Tuning a nanobody against a CdiI immunity protein

The target is a CdiI immunity protein domain-containing protein from Catenuloplanes, or possibly one domain of it: MDREEMRAHFTERLRTWREEIMTKPDWEAVRDFMGEFVHDWGGEDEFRAELHRAMRPDPWRMGYLLRSFEAFMADPPRDGTLAWLVEGYGNWGVDYGTDEKYIEILGYLLRILREEYAAVEAERQACG

The binder is a nanobody (VHH) that starts as: EVQLVESGGGLVQAGGSLRLSCVASGITLRGNLLAWYRQPPGNERDWVATIDEKRAAYADSVKGRFTVSRDNAKNTLYLQMNSLEPEDTATYYCWDHNRKIWGQGTLVTVSS

In silico complex, binder last:
Amino acid sequence: MDREEMRAHFTERLRTWREEIMTKPDWEAVRDFMGEFVHDWGGEDEFRAELHRAMRPDPWRMGYLLRSFEAFMADPPRDGTLAWLVEGYGNWGVDYGTDEKYIEILGYLLRILREEYAAVEAERQACG
Amino acid sequence: EVQLVESGGGLVQAGGSLRLSCVASGITLRGNLLAWYRQPPGNERDWVATIDEKRAAYADSVKGRFTVSRDNAKNTLYLQMNSLEPEDTATYYCWDHNRKIWGQGTLVTVSS
């Protein structure tokens, strides 16, 4: 396989993998986000540092996560999914939990995700 | 034909226990996001518990008393209900979030 054939092969595999990810429901991206970045919450500074570290090597993944999270929050379900995401996967206890409180928590996390994504993208453009 | 069928409901005294089952046919539950809901008489359907392959979460009103579990080999979702209270009286439904299907419900009545 020559160099052009190898590049075409890897490009097609990456395209296929990305297509498979994009067929998943938005709550799966938010679930994985909560489990990876929020479950062991050590405060906002640590959270920002973890997001920044995750974004540098894999900007496509983190951009996809941001878009999925934004789409999810555009019409949040009122069926217990928010409680499951926040308390189950995020390990974030909420006294007298309501969907409104869960939306506020998720909105706060999404704001920080958006800020860190923009900061990493600005760094990339300045260097390149 | 795809369906979820709940069973195990009945009449129980306060302080008692029940175990509900939700058996799927026509689909596999493996890998799916599954939940229990309940509808008290004259009220809206309330979330009870949710489980995927790794983690579960519970409504505040049932934490420490109810346990959701799954057995993928039997294609079944369970709800173990301990220390039952009259306020737990409701029709209990299982939900498969991936397939967007409800079961038909099983009635639990807790007498004081």

Numbering runs sequentially along each chain, not by an antibody scheme. All structures and binding changes here are computed, and none is measured in a lab.

The site spans helices and neighbouring loops. Target Trp84 lies against binder Leu33 in CDR1, the first binding loop, and Thr50, Asp52 and Ala57 in CDR2. CDR2 also reaches target His39 and Tyr89, while CDR3 touches target Trp27. From the nanobody's framework, Tyr37 and Trp47 meet target Asp79, and Lys63 pairs with target Glu87. Each trial mutates the best binder so far, called the reference.

Trial 1. Is Leu33 to Arg a good or bad idea for binding?

Result: A bad idea here; predicted binding drops. Leucine rests against target Trp27 and Trp84, and the arginine variant cannot be placed reliably. In this background, the charged side chain may not repay the loss of hydrophobic packing.

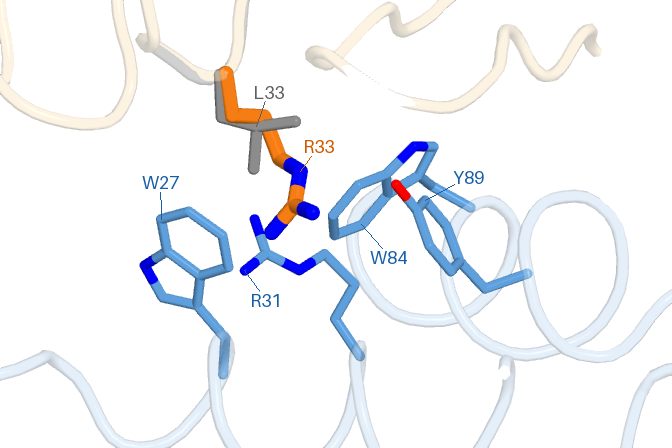
Leu33 to Arg, overlaid on the reference pose, with the old side chain gray, the new one orange and target Trp27, Arg31, Trp84 and Tyr89 blue. Throughout, dashed lines are the polar contacts of just the one model drawn; the text counts only contacts that most of the models share.

Trial 2. Are Leu33 to Met, Asp52 to Lys and Asn98 to Asp worth making?

Result: Probably not; binding is predicted to fall. Binder Asp52 touches target Trp84 and hydrogen-bonds to target Tyr89. Lysine reverses its charge and cannot accept that bond, a plausible cause, though the variant's pose is uncertain.

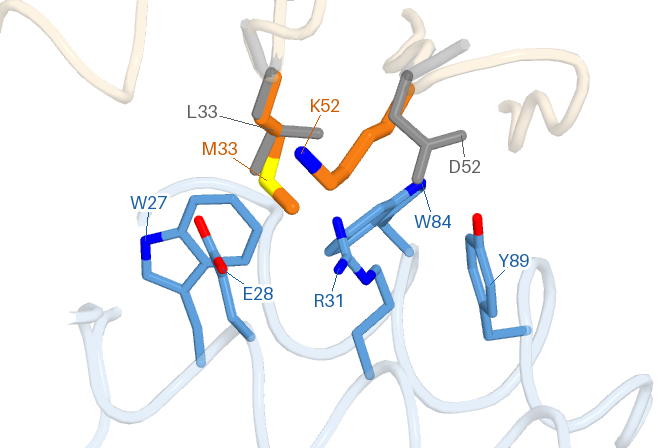
Asp52 to Lys and Leu33 to Met, overlaid near target Trp27, Trp84 and Tyr89.

Trial 3. What do Leu33 to Trp, Thr50 to Val and Asp52 to Asn do to affinity?

Result: They lower it in the prediction. All three positions touch target Trp84, so reshaping them together may spoil the fit around its ring. No dependable pose emerges to check this.

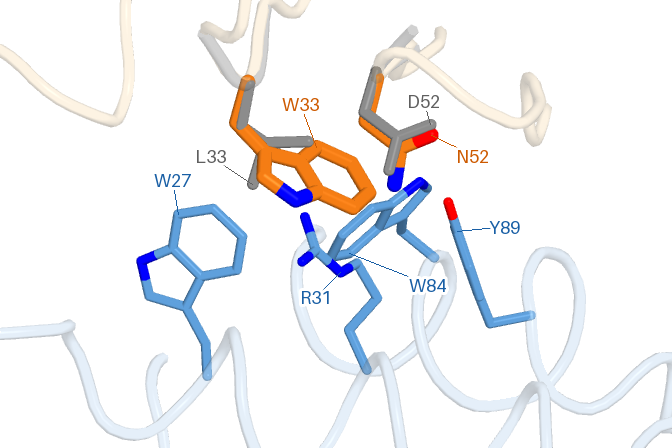
Leu33 to Trp and Asp52 to Asn, overlaid near target Trp27, Trp84 and Tyr89.

Trial 4. Which way does affinity move with Thr50 to Ile, Lys54 to Glu and Ala56 to Gly?

Result: Nowhere much; predicted affinity stays put. Ile50 keeps the contact with target Trp84 and adds target Gly80, while binder positions 54 and 56 only graze the target to begin with. The starting design remains the reference.

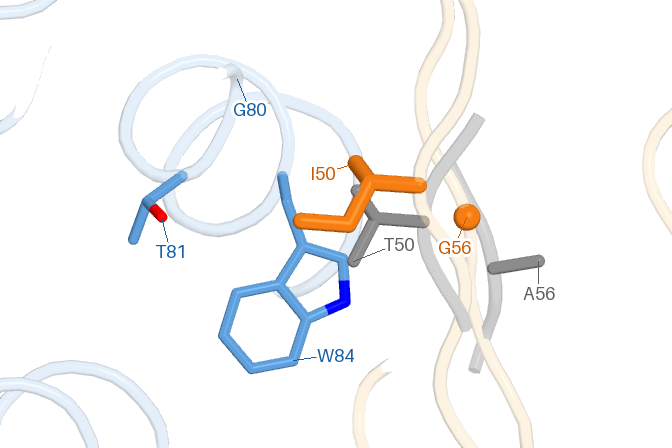
Thr50 to Ile and Ala56 to Gly, with target Gly80, Thr81 and Trp84.

Trial 5. Arg55 to Tyr, His97 to Lys and Asn98 to Ser: good idea or bad?

Result: Good; predicted affinity rises sharply. Tyr55 keeps arginine's hydrogen bond to target His39 and its packing against His39 and Tyr89, and adds target Gly88. Neighbouring binder Lys54 now leans on Tyr89 too. In CDR3, Lys97 trades contact with target Trp27 for a salt bridge to target Asp79, and Ser98 makes no lasting contact. Both the ring and the charge pair could contribute. All three mutations enter the reference.

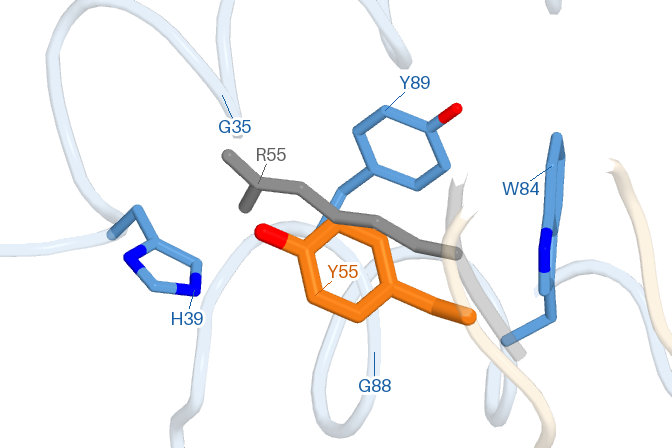
Arg55 to Tyr, with target His39, Gly88 and Tyr89.

Trial 6. Is it worth changing Thr50 to His, Lys54 to Asn and Ala57 to Ile?

Result: Probably not; a large loss is predicted, with no reliable pose. Binder Thr50 and Ala57 sit against target Trp84, where larger replacements may crowd the ring, and Asn54 may fall short of target Tyr89.

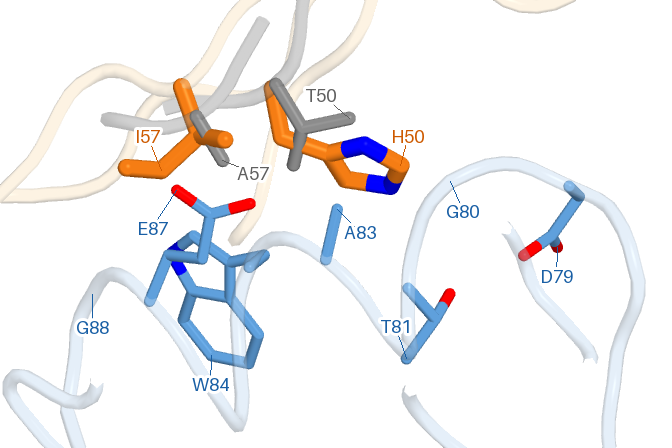
Ala57 to Ile and Thr50 to His, with target Gly80, Ala83 and Trp84.

Trial 7. What do Leu33 to Arg, Lys97 to Tyr and Arg99 to Asn do to affinity?

Result: They raise predicted affinity, and all are carried forward. Arg33 leaves target Trp27 but stays on Trp84 and hydrogen-bonds to target Thr81. Tyr97 replaces the salt bridge with a hydrogen bond to the backbone of target Asp79. Position 99 has no steady contact either way, and binder Lys63 gains a bond to the backbone of target Val94. Arg33 hurts in trial 1, so its value apparently depends on the surrounding residues.

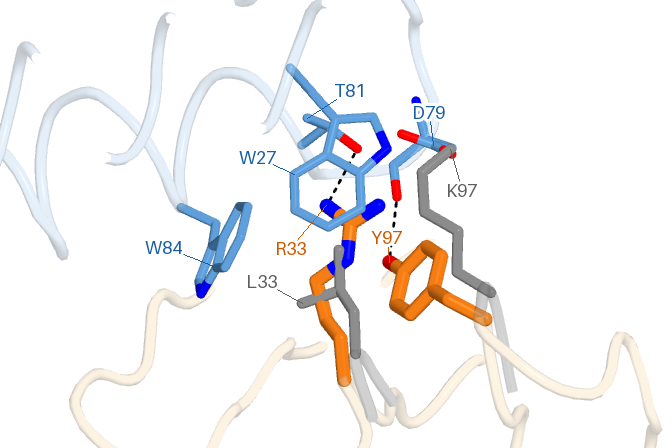
Leu33 to Arg and Lys97 to Tyr, with target Trp27, Asp79, Thr81 and Trp84.

Trial 8. In which direction does Ser98 to Leu move affinity?

Result: Upward, as computed, so Leu98 joins the reference. Neither side chain at this CDR3 position holds a steady contact with the target, and the contacts leave the gain unexplained.

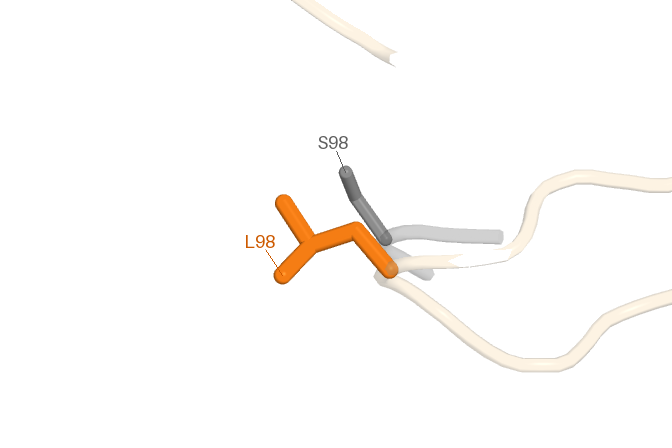
Ser98 to Leu, with no target residue near enough to draw.

Trial 9. Is Tyr55 to Gln a good or bad idea?

Result: Bad; predicted binding drops steeply. Glutamine still touches target Gly88 and Tyr89 but loses both the hydrogen bond and the packing with target His39. Binder Lys54 also comes off Tyr89. Tyrosine's rigid ring and hydroxyl seem to span this patch better than a flexible amide.

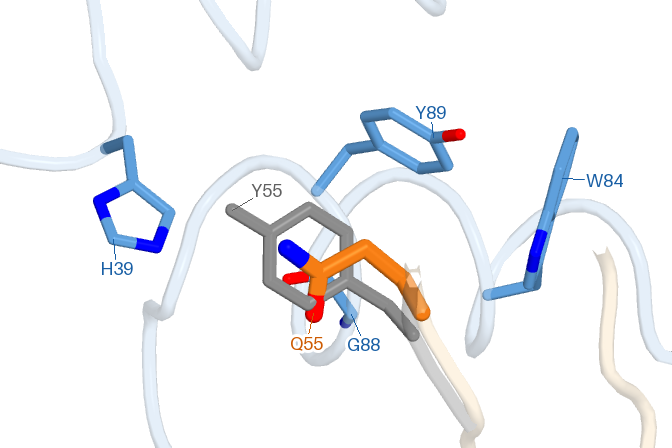
Tyr55 to Gln, with target His39, Gly88 and Tyr89.

Trial 10. Would Arg33 to Tyr, Thr50 to Ile and Asp52 to Gln pay off?

Result: Probably not; much weaker binding is expected, and the pose is unresolved. Hydrogen bonds to target Thr81 and Tyr89 are at stake. Ile50 is tolerated in trial 4, which tentatively points to the other two mutations.

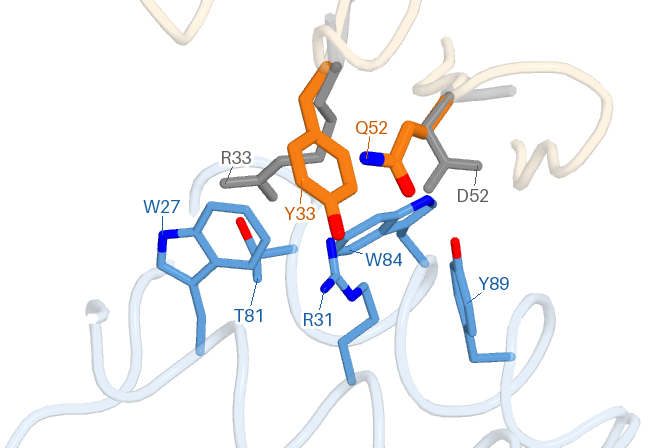
Arg33 to Tyr and Asp52 to Gln, overlaid near target Thr81, Trp84 and Tyr89.

Trial 11. What does Tyr55 to Leu do to affinity?

Result: It greatly lowers predicted affinity, leaving no trustworthy pose. Leucine's side chain cannot hydrogen-bond to target His39, which suggests that hydrophobic bulk alone is not enough here.

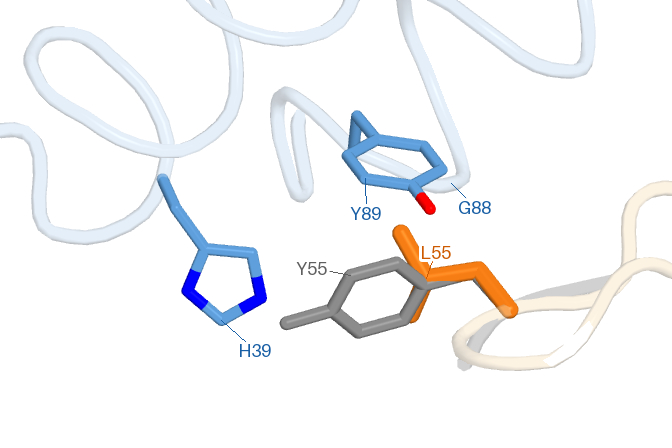
Tyr55 to Leu, overlaid near target His39, Gly88 and Tyr89.

Trial 12. Where does affinity go with Lys54 to Leu, Tyr55 to Leu and Tyr97 to Gln?

Result: Far downward in the prediction, with the binder's placement unclear. The tyrosines that bond to target His39 and Asp79 both disappear. Leu55 is damaging by itself, so this says little about its companions.

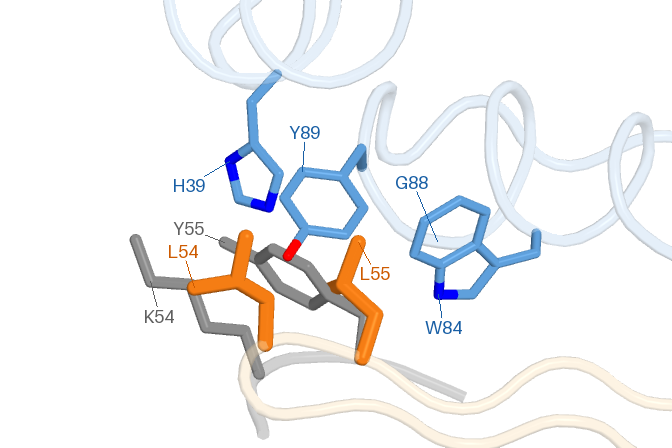
Tyr55 to Leu and Lys54 to Leu, overlaid near target His39, Gly88 and Tyr89.

Trial 13. Arg33 to Ser, Asp52 to Tyr and Tyr55 to Arg: good or bad for binding?

Result: Bad; modelled binding falls heavily. The replaced side chains hydrogen-bond to target Thr81, Tyr89 and His39, respectively. Arg55 reaches His39 in the starting design, but this combination finds no convincing pose, and the blame cannot be divided.

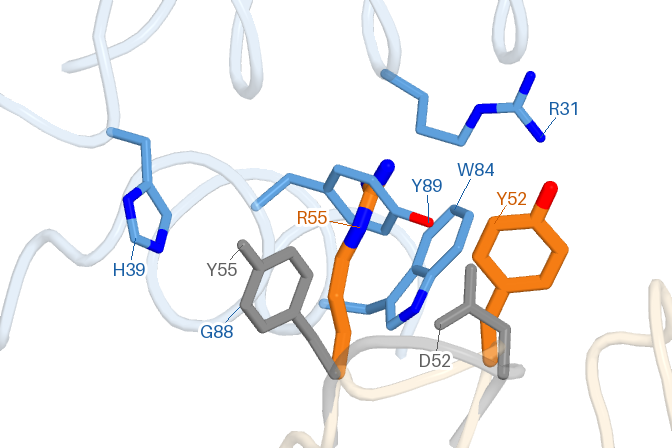
Tyr55 to Arg and Asp52 to Tyr, overlaid near target His39, Trp84 and Tyr89.

Trial 14. Are Ile51 to Asn, Asp52 to Tyr and Ala56 to Leu worthwhile?

Result: Probably not; a steep fall is predicted, without a clear pose. Binder Ile51 and Ala56 only brush the target, though changing them could reshape CDR2. Tyr52 may also be too large for aspartate's place against target Trp84 and Tyr89.

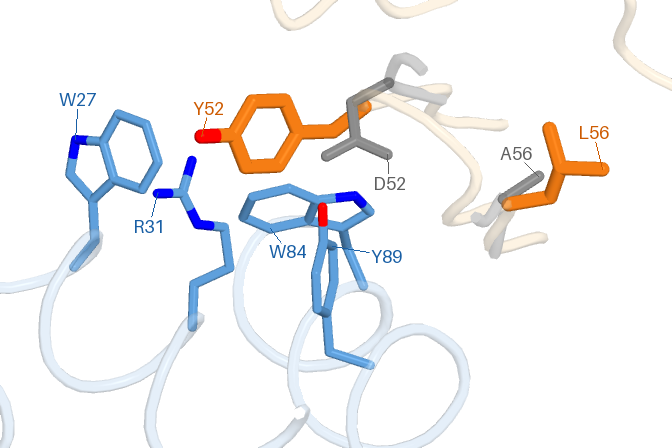
Asp52 to Tyr and Ala56 to Leu, overlaid near target Trp84 and Tyr89.

Trial 15. What happens to affinity with Tyr55 to Glu, Ala56 to Ile and Tyr97 to Glu?

Result: Computed affinity is much lower. Two contacting rings give way to negative charges, and target Asp79 might repel Glu97, although the pose is too uncertain to tell.

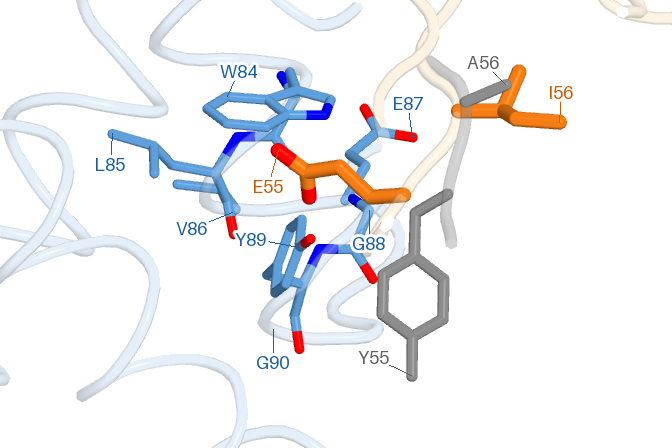
Tyr55 to Glu and Ala56 to Ile, overlaid near target Glu87, Gly88 and Tyr89.

Trial 16. Which way does Arg33 to Leu move affinity?

Result: Downward, by prediction. Leucine regains target Trp27 and keeps Trp84 but gives up target Thr81. This lone reversal shows that the current reference favors arginine, probably because it can both lie against a ring and donate a hydrogen bond. The starting design prefers the opposite.

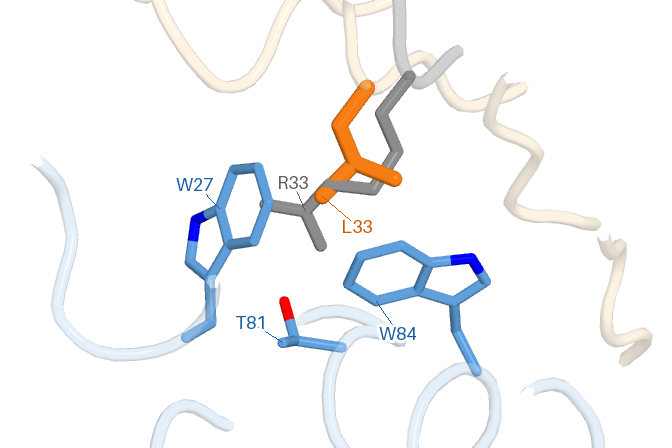
Arg33 to Leu, with target Trp27, Thr81 and Trp84.

Trial 17. Is combining Arg33 to Leu, Tyr55 to Val and Tyr97 to Ile a good or bad idea?

Result: Bad; predicted binding weakens greatly. These nonpolar side chains lose the hydrogen bonds to target Thr81, His39 and Asp79, and binder Asp60 ends up near the like-charged target Glu87. A new backbone hydrogen bond between Val55 and target Trp84, and Leu98 touching target Trp27, apparently cannot compensate.

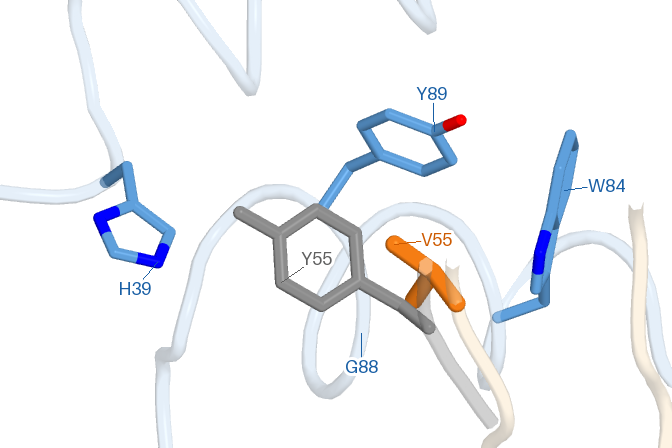
Tyr55 to Val, with target His39, Trp84, Gly88 and Tyr89.

Trial 18. Is it worth trying Thr50 to Ser, Tyr55 to Arg and Tyr97 to Phe?

Result: Probably not; binding is predicted to fall a long way, with no settled pose. Besides losing the ring at 55, the binder sheds a methyl group near target Trp84 and the hydroxyl that likely bonds to target Asp79.

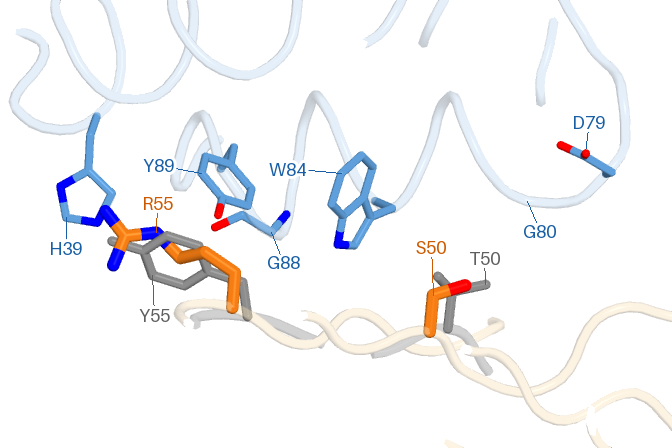
Tyr55 to Arg and Thr50 to Ser, with target His39, Trp84 and Tyr89.

Trial 19. What do Thr50 to Ser, Ile51 to Leu and Tyr97 to Phe do to affinity?

Result: They sharply lower predicted affinity, and the pose is doubtful even with Tyr55 intact. Ser50 and Phe97 recur from trial 18, so weaker contact with target Trp84 or Asp79 is a reasonable suspicion, but neither mutation is tested alone.

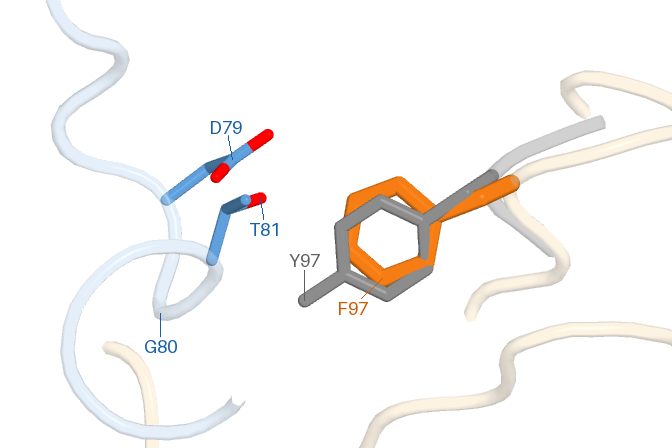
Tyr97 to Phe, overlaid near target Asp79, Gly80 and Thr81.

The best design overall comes from trial 8. It carries Leu33 to Arg, Arg55 to Tyr, His97 to Tyr, Asn98 to Leu and Arg99 to Asn, has a confidently modelled interface, and is predicted to bind far better than the start.

Its sequence is: EVQLVESGGGLVQAGGSLRLSCVASGITLRGNRLAWYRQPPGNERDWVATIDEKYAAYADSVKGRFTVSRDNAKNTLYLQMNSLEPEDTATYYCWDYLNKIWGQGTLVTVSS

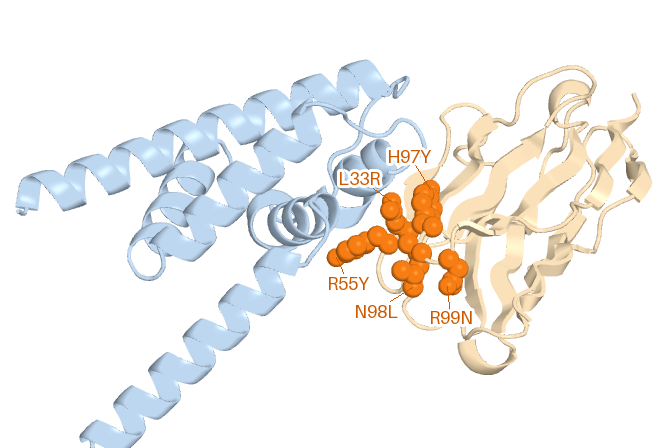
The final complex, with the target pale blue, the binder pale orange and side chains that differ from the start as orange spheres.

For this target, the predictions favor a binder that covers Trp84 and Tyr89 and surrounds them with hydrogen bonds. Single mutations support three binder choices: tyrosine at 55, whose ring and hydroxyl reach target His39; arginine at 33, which meets target Thr81 and Trp84 but helps only in the later background; and leucine at 98, for no visible reason.

Less directly, they favor tyrosine at binder position 97 against target Asp79, aspartate at 52 against target Tyr89, and Thr50 and a small Ala57 against target Trp84. The framework, never mutated, also carries the interface: Tyr37 and Trp47 hold the target's Asp79 region, Asp60 bonds to the backbone of target Tyr96 and Gly97, and Lys63 pairs with target Glu87.

The predictions disfavor glutamine or leucine at 55, every tested combination that replaces Asp52 or Tyr97, and enlarging positions 50 and 57 together. Despite the site's aromatic surface, they prefer side chains that both pack and hydrogen-bond to purely hydrophobic replacements.